# Antibody swaps against a bacterial DUF86 protein

A glutamine in a loop just past the end of a helix marks this site on the target, a bacterial DUF86 domain-containing protein. Several side chains of the binder, an antibody Fv, gather around it.

Target sequence: MPRDEAALLDAARFAQNIQDLMQGIDRHHFNSDLRTQSAILYQLTVLGEAVKRLSMEFRQRHLEIEWKAIAGLRDKVTHQYDQVDLDIVWETVQRDIPDFLEKLAPLLPPNPS

Starting design: VH: QVQLQESGPGLVKPSETLSLTCTVSGFPISNYHIHWVRQAPGKGLEWLGVINSWGRPTYNTPFTSRLTISVDTSKNQFSLKLSSVTAADTAVYYCARGFGMRMDHWGQGTLVTVSS VL: EIVLTQSPDFQSVTPKEKVTITCRASQSIEKLLHWYQQKPDQSPKLLIKHASSLHSGIPSRFSGSGSGTDFTLTINSLEAEDAATYYCQQRGSLLTTFGQGTKLEIK

Modelled complex:
Amino acid sequence: MPRDEAALLDAARFAQNIQDLMQGIDRHHFNSDLRTQSAILYQLTVLGEAVKRLSMEFRQRHLEIEWKAIAGLRDKVTHQYDQVDLDIVWETVQRDIPDFLEKLAPLLPPNPS
Amino acid sequence: QVQLQESGPGLVKPSETLSLTCTVSGFPISNYHIHWVRQAPGKGLEWLGVINSWGRPTYNTPFTSRLTISVDTSKNQFSLKLSSVTAADTAVYYCARGFGMRMDHWGQGTLVTVSS
Amino acid sequence: EIVLTQSPDFQSVTPKEKVTITCRASQSIEKLLHWYQQKPDQSPKLLIKHASSLHSGIPSRFSGSGSGTDFTLTINSLEAEDAATYYCQQRGSLLTTFGQGTKLEIK
């Protein structure tokens, strides 16, 4: 229970970092912004690690979240030869991450703020 | 329960600065964006801007010279200041919680009238 | 600067009928479009996300479709409580915008 709570808070923080990093950046600027691209990829990695720290029991109680898909987002955005697909990263940031945060919100503790 | 509540003066004189506060509760503000949207009487919704959880704002183009959005995390409060107001700035002002750019919870709104 | 144009601006509707509202974007926004409902004297409420995904707690009589530039909100079997103004919102560019609104009134 305390371990699952810590992992949830980490997952929410990393997912929110992605949203904050992309705020104010459109697709054209993103495609040429290596610093933002690299930061997004790091956050996707640590997000997947946080999700993997959740107990199996916790994940089974909350099947409204596709935990395996979230854990695999870093790999999803990578082509052969570890090349990043920027179109997939863009879509992930605009759809998958906000959707994950929305589904996660009721599971987070309401305090502390 | 998620709550957002706008507050501030209902009447502002032309050329002065409109100043509003959005007080939030029931969610950790570090996990969301906060948006400001206004609606002139009988008109549609107009997006003003957003502030991310690091305190970095983005403003809609017509407002970049007059609008300031900020946050005080110790008070769970977001602020909007709009300088040099005219009658065209008369509106109901909303704050809203966002998962990125979509807004899932809105405050009740507060009417601000710009009149001498 | 993506402009959203809704049609119609106003529609008088009969309960139990199917109602269709459209939103057209000035350039492609893929599926990055959301719909909001605003009942008289109330705050807006999120209805549909990503063009077609129903938000939690929204009745199944609401549906959305479209991609690119042309989007549709449909109310199957309209209820009296659906009298409201509906707004589309785009997230296809740096700055989000709303359509001008479509007001539905019950006959």

The structures and binding effects described here are a computer model's plausible estimates, and none has been measured. Binder residues carry VH or VL, and residues without either label belong to the target. Numbering runs sequentially along each chain. The starting design is the first running best.

## VH Arg56→Ser and VH Pro57→Gln

Q: Is the design with VH Arg56→Ser and VH Pro57→Gln a stronger binder than the running best?

A: No, it is predicted to be much weaker. In CDR-H2, VH Arg56 hydrogen-bonds with the loop glutamine, Gln23, which VH Pro57 only grazes. The variant cannot be placed reliably on the target, and neither swap can be blamed alone.

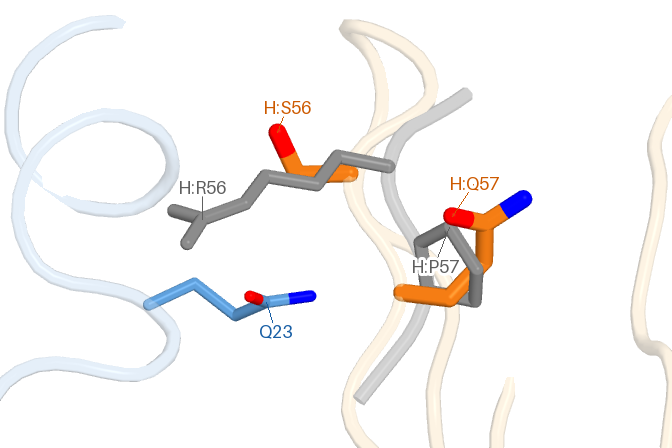
VH Arg56→Ser and VH Pro57→Gln are overlaid on the earlier pose beside Gln23, with old side chains gray, new ones orange and target residues blue. These views use one predicted model apiece and draw its polar contacts as dashes; the text follows the consensus of the predictions, so the two can differ.

## VL Glu30→Tyr and VL Arg91→His

Q: How is binding affected by VL Glu30→Tyr and VL Arg91→His?

A: Negatively, by prediction. VL Glu30 in CDR-L1 forms a salt bridge with Arg27, while VL Arg91 in CDR-L3 brushes Met22, Ile25 and Gln94. Neutral tyrosine cannot keep that bridge, a possible cause, though the new pose is uncertain.

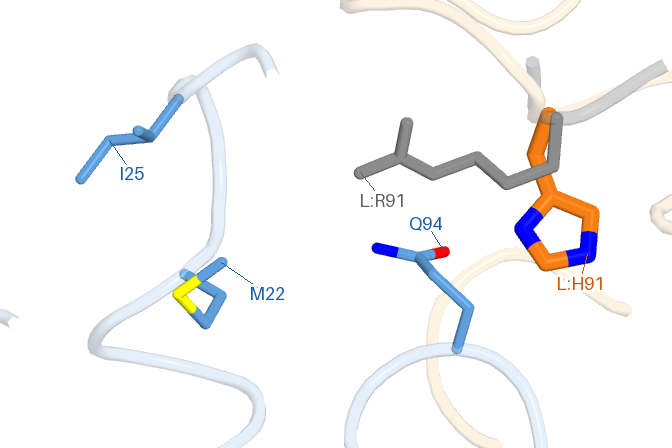
VL Arg91→His is shown with target Met22, Ile25 and Gln94.

## VH His33→Glu and VL Glu30→Asp

Q: Would VH His33→Glu and VL Glu30→Asp disrupt binding?

A: Yes, modelled binding is severely disrupted. VH His33 in CDR-H1 rests against Gln19 and Gln23 and hydrogen-bonds to Asp20. Glutamate there may repel Asp20, and the shorter VL Asp30 may struggle to reach Arg27. No dependable pose emerges to check either idea.

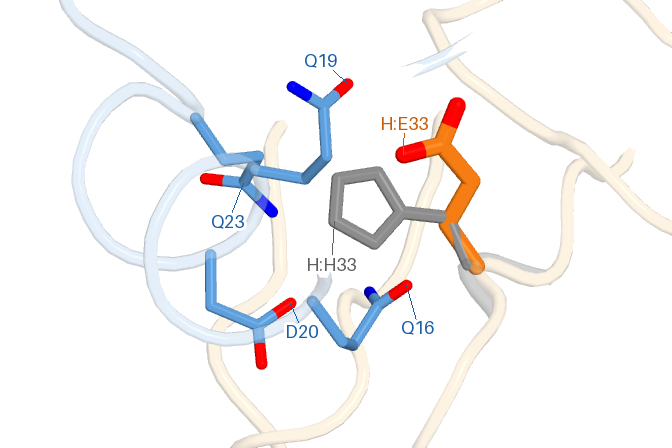
VH His33→Glu is overlaid on the earlier pose near target Gln16, Gln19, Asp20 and Gln23.

## VH Arg56→Lys and VH Arg102→Asn

Q: Does binding rise after VH Arg56→Lys and VH Arg102→Asn?

A: No, predicted binding falls sharply. VH Arg102 in CDR-H3 lies against Pro98 and forms salt bridges with Asp99 and Glu102. Asparagine removes that charge, whereas VH Lys56 conserves the charge near Gln23. The asparagine is thus the likelier culprit, though the variant's placement is unresolved.

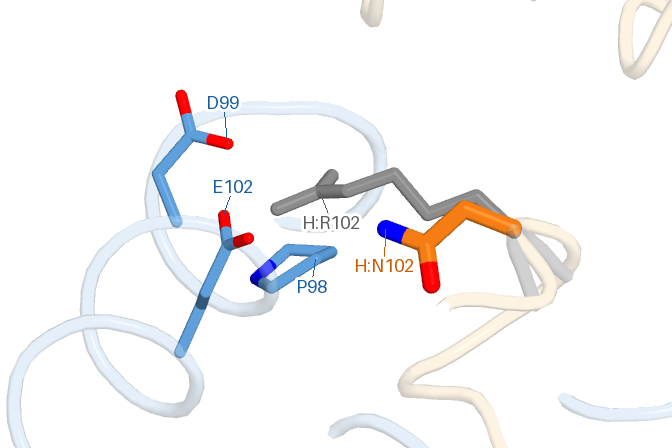
VH Arg102→Asn is overlaid on the earlier pose near target Pro98, Asp99 and Glu102.

## VL Leu94→Gly

Q: Can you tell whether VL Leu94→Gly improves or worsens binding?

A: It greatly improves predicted binding. The CDR-L3 leucine presses on Gly24 and Ile25, whereas glycine only skims that loop. Elsewhere, VH His33 gains a hydrogen bond to Gln16, VL Glu30 gains one to Trp90, and VH Thr58 settles against Gln23, although VL His50 loses its bond to Asp99. Removing bulk probably lets the Fv seat better. This design becomes the running best.

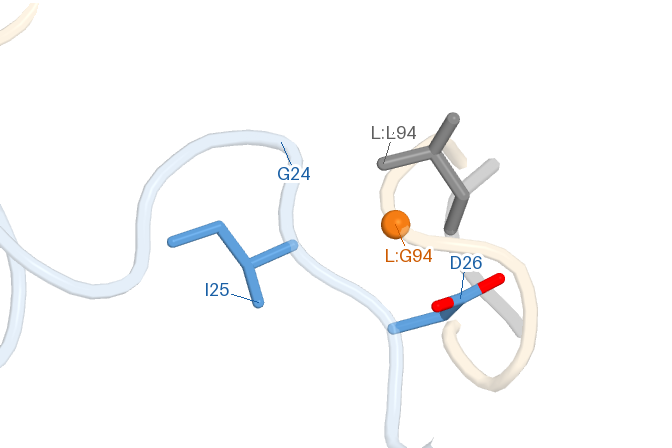
VL Leu94→Gly is shown with target Gly24, Ile25 and Asp26.

## VH Ser30→Arg

Q: Is binding better after VH Ser30→Arg, or not?

A: Not better; the prediction is essentially unchanged. The CDR-H1 serine hydrogen-bonds through its backbone to Arg13, while arginine merely brushes Gln16. That bond appears dispensable, but the swap is not kept.

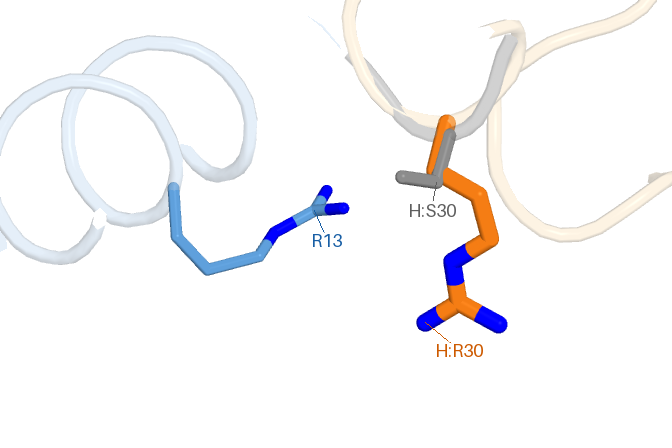
VH Ser30→Arg is shown with target Arg13.

## VH Arg102→Ile

Q: Is the VH Arg102→Ile design a stronger binder than the running best?

A: No, it is computed to be far weaker. Isoleucine loses the salt bridges to Asp99 and Glu102 and scarcely reaches Pro98. Made alone, this swap suggests that the acidic patch needs a long, positive partner.

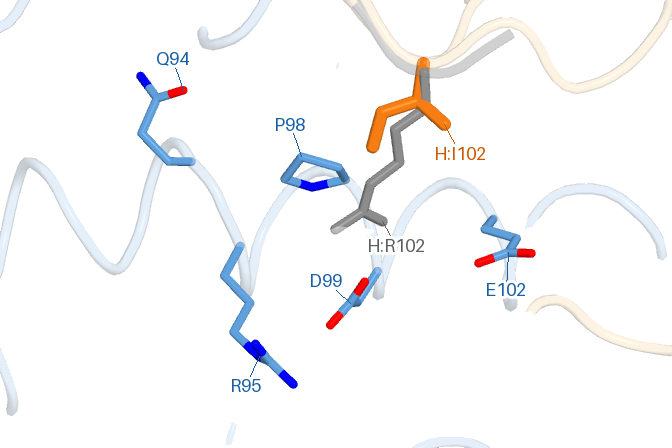
VH Arg102→Ile is shown with target Pro98, Asp99 and Glu102.

## VH His33→Tyr

Q: How does VH His33→Tyr affect binding?

A: Negatively, in the model. Histidine hydrogen-bonds to Gln16 and Asp20. Tyrosine still bonds to Asp20 and reaches the backbone of Gln19 and Asp20, but only leans on Gln16, and VH Thr58 loses its packing against Gln23. The larger ring may disturb the surrounding fit.

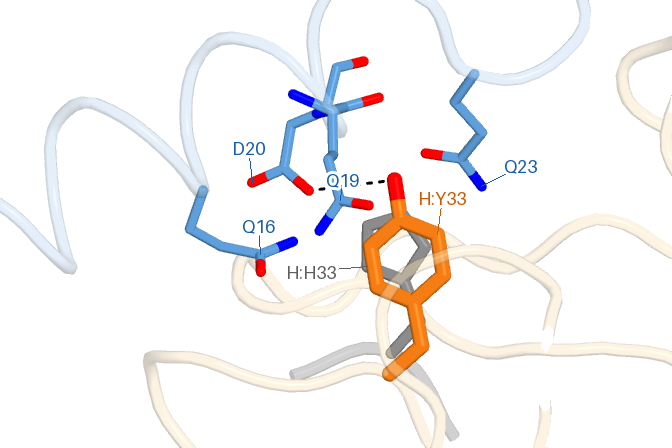
VH His33→Tyr is shown with target Gln16, Gln19, Asp20 and Gln23.

## VL His50→Trp and VL Ser93→Asn

Q: Would VL His50→Trp and VL Ser93→Asn disrupt binding?

A: Yes, binding is expected to suffer. VL His50 in CDR-L2 hydrogen-bonds to Glu91 and lies against Gln94 and Arg95. Tryptophan extends that packing to Pro98 and bonds to Asp99 instead, while VL Arg91 loses its bond to the Gln94 backbone. VL position 93 grazes Asp26 either way, so the bulky tryptophan seems the likelier cause.

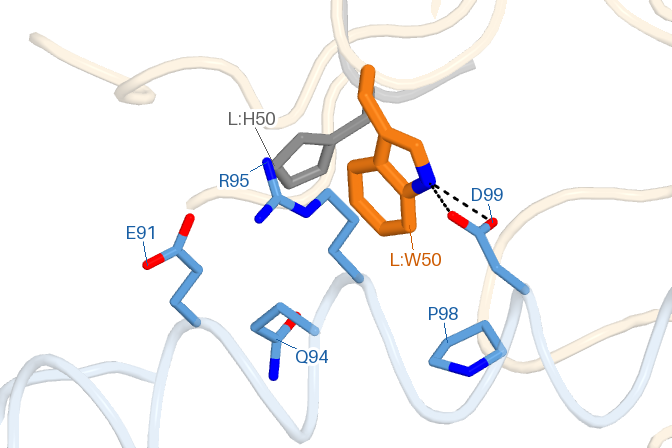
VL His50→Trp is shown with target Glu91, Gln94, Arg95, Pro98 and Asp99.

## VH Tyr32→His and VH Arg102→Pro

Q: Does binding rise after VH Tyr32→His and VH Arg102→Pro?

A: No, computed binding falls. Either ring at VH position 32 in CDR-H1 hardly meets Gln16 and Ala105. Proline gives up the salt bridges and holds no lasting contact, and VH Asp104 now sits near the like-charged Glu102. Lost attraction and added repulsion plausibly both contribute.

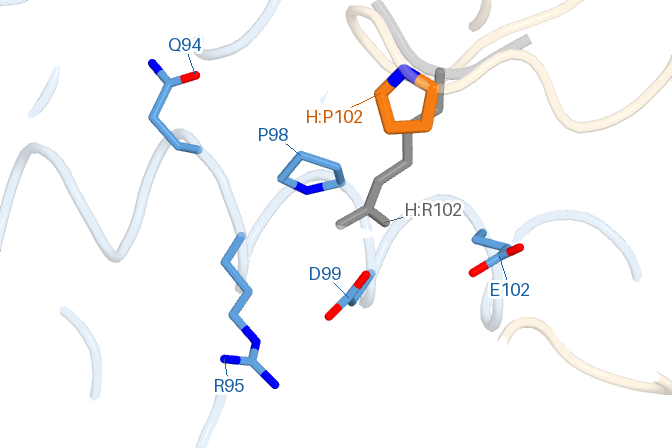
VH Arg102→Pro is shown with target Pro98, Asp99 and Glu102.

## VL Gly94→Tyr

Q: Does VL Gly94→Tyr improve or worsen binding?

A: It greatly worsens predicted binding. Tyrosine presses on Gly24 and Ile25, as leucine does in the starting design, and VH His33 loses its bond to Gln16. Bulk against this loop appears to cost a better fit elsewhere.

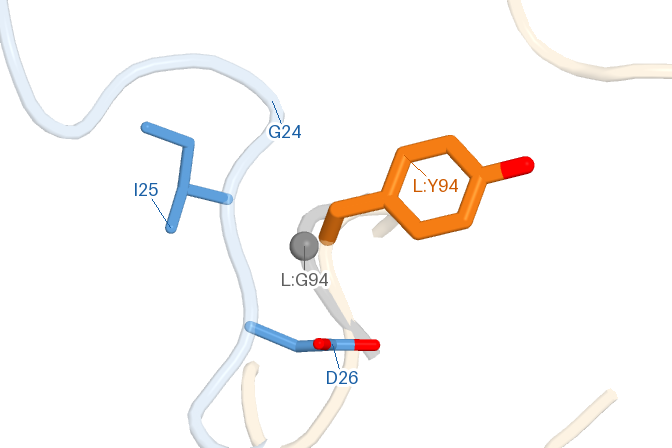
VL Gly94→Tyr is shown with target Gly24, Ile25 and Asp26.

## VH Arg56→Lys and VL Arg91→Tyr

Q: Is binding better after VH Arg56→Lys and VL Arg91→Tyr, or not?

A: Better, yes, by prediction. VH Lys56 keeps the backbone hydrogen bond to Gln23. VL Tyr91 gives up arginine's hydrogen bonds and packing with Gln94, while the framework residue VL Lys49 gains packing against Glu102. These contacts do not readily explain the gain. Both swaps enter the running best.

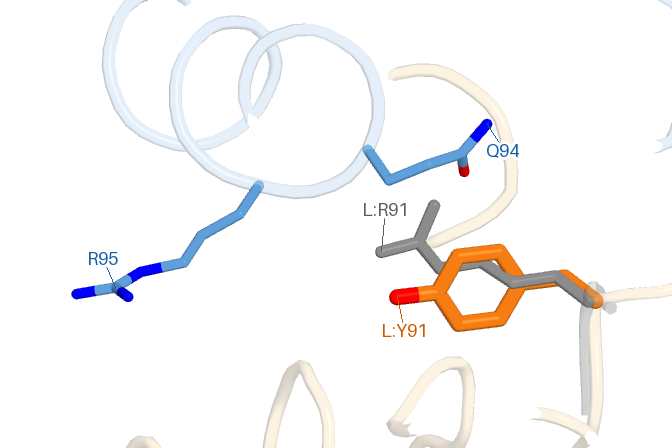
VL Arg91→Tyr is shown with target Gln94 and Arg95.

## VH Asn31→Ile and VH Pro57→Ala

Q: Is the design with VH Asn31→Ile and VH Pro57→Ala a stronger binder than the running best?

A: Yes, it is modelled as stronger. In CDR-H1, isoleucine nestles against Ala12, Gln16 and Leu108, which asparagine only skims. VH Ala57, like proline, grazes Gln23. VH His33 takes over from VH Asn52 in packing against Gln23, and VH Ser53 loses its hydrogen bonds to Asp20. Covering a largely nonpolar patch may explain the gain, though neither swap is tested alone. Both are carried forward.

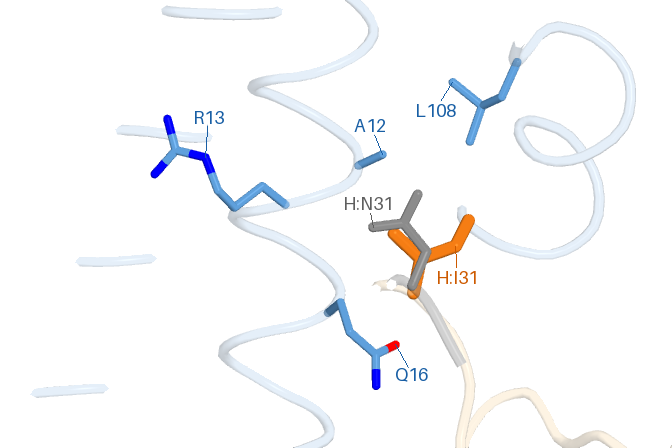
VH Asn31→Ile is shown with target Ala12, Arg13, Gln16 and Leu108.

## VL His55→Asn

Q: How is binding affected by VL His55→Asn?

A: It isn't, really, according to the prediction. The CDR-L2 histidine's hydrogen bond to Glu102 fades to a light touch, and VL His50 loses its bond to Glu91. Neither bond seems decisive, and the running best stands.

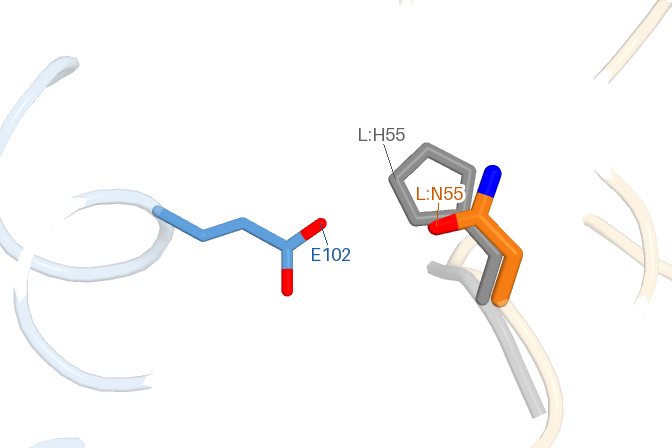
VL His55→Asn is shown with target Glu102.

## VL Glu30→Leu and VL Gly92→Lys

Q: Would VL Glu30→Leu and VL Gly92→Lys disrupt binding?

A: Yes, computed binding weakens. Leucine forfeits the salt bridge to Arg27 and the hydrogen bond to Trp90. VL Lys92 in CDR-L3 brushes Asp26, as glycine does, and also Trp90, while VL His50 stops packing against Gln94. Losing the glutamate is a plausible cause.

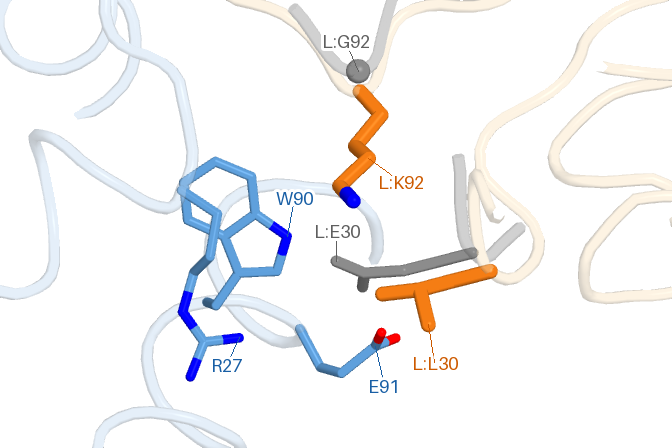
VL Glu30→Leu and VL Gly92→Lys are shown with target Arg27, Trp90 and Glu91.

## VL Ser93→Tyr

Q: Does binding rise after VL Ser93→Tyr?

A: No, predicted binding stays about flat. This CDR-L3 tyrosine lies against Asp26, which serine hardly reaches. A ring beside a charged side chain may offer little hydrophobic benefit, and the serine stays.

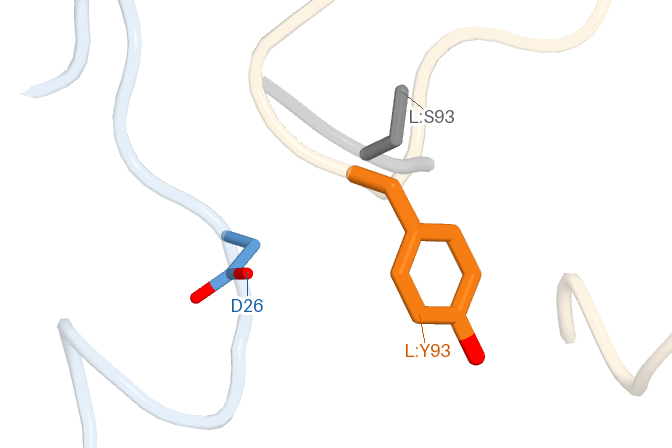
VL Ser93→Tyr is shown with target Asp26.

## VH Lys56→Leu and VL His50→Leu

Q: Can you tell whether VH Lys56→Leu and VL His50→Leu improve or worsen binding?

A: They worsen modelled binding by a wide margin. VH Leu56 keeps lysine's backbone bond and packing with Gln23. VL Leu50 retains Arg95 but loses the Glu91 bond and Gln94 packing. VH Asn52 switches its hydrogen bond from Gln23 to Asp20, and VH Phe99 comes off Pro98. Leucine may suit these polar surroundings poorly, but the two effects cannot be separated.

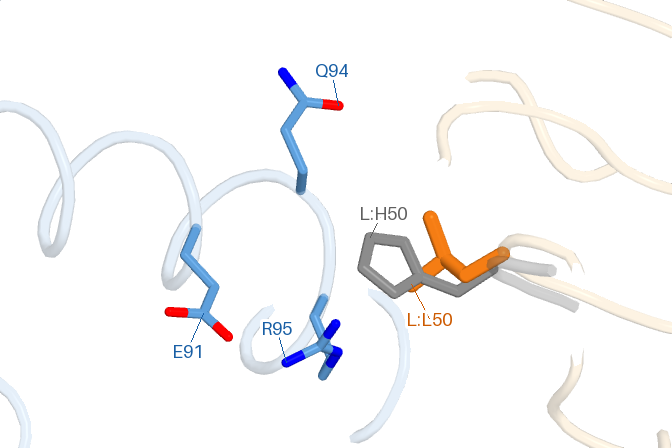
VL His50→Leu is shown with target Glu91, Gln94 and Arg95.

## The best design overall

The best design combines VH Asn31→Ile, VH Arg56→Lys, VH Pro57→Ala, VL Arg91→Tyr and VL Leu94→Gly. It is predicted to bind far better than the start, with a confidently modelled interface.

Final sequence: VH: QVQLQESGPGLVKPSETLSLTCTVSGFPISIYHIHWVRQAPGKGLEWLGVINSWGKATYNTPFTSRLTISVDTSKNQFSLKLSSVTAADTAVYYCARGFGMRMDHWGQGTLVTVSS VL: EIVLTQSPDFQSVTPKEKVTITCRASQSIEKLLHWYQQKPDQSPKLLIKHASSLHSGIPSRFSGSGSGTDFTLTINSLEAEDAATYYCQQYGSGLTTFGQGTKLEIK

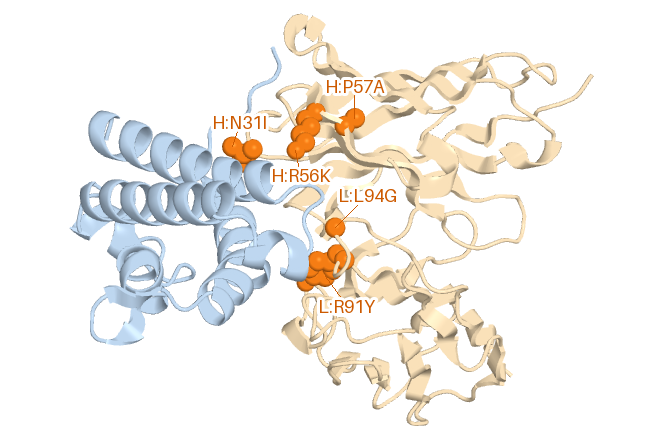
The whole complex shows the target in pale blue and the binder in pale orange, with side chains that differ from the start as orange spheres.

## What this target wants from a binder

The predictions most clearly favor arginine at VH 102, facing Asp99 and Glu102, and glycine at VL 94, leaving room for the loop around Gly24. They also favor a compact hydrogen-bonding histidine at VH 33, between Gln16 and Asp20.

Paired swaps give less direct support to nonpolar isoleucine at VH 31 against Ala12 and Leu108, glutamate at VL 30 for Arg27 and Trp90, and histidine at VL 50 beside Gln94 and Arg95. Completing the modelled interface, VH Asn52, VH Lys56 and VH Thr58 hydrogen-bond to Gln23, VH Phe99 covers the helix around Leu101, VL Leu32 rests on Trp90, and VL Lys49 pairs with Glu102.

The predictions argue against bulk at VL 94, uncharged residues at VH 102, and tyrosine or probably an acid at VH 33. Extra contact at one position is no guarantee of a gain, so judge each swap by how the whole interface responds.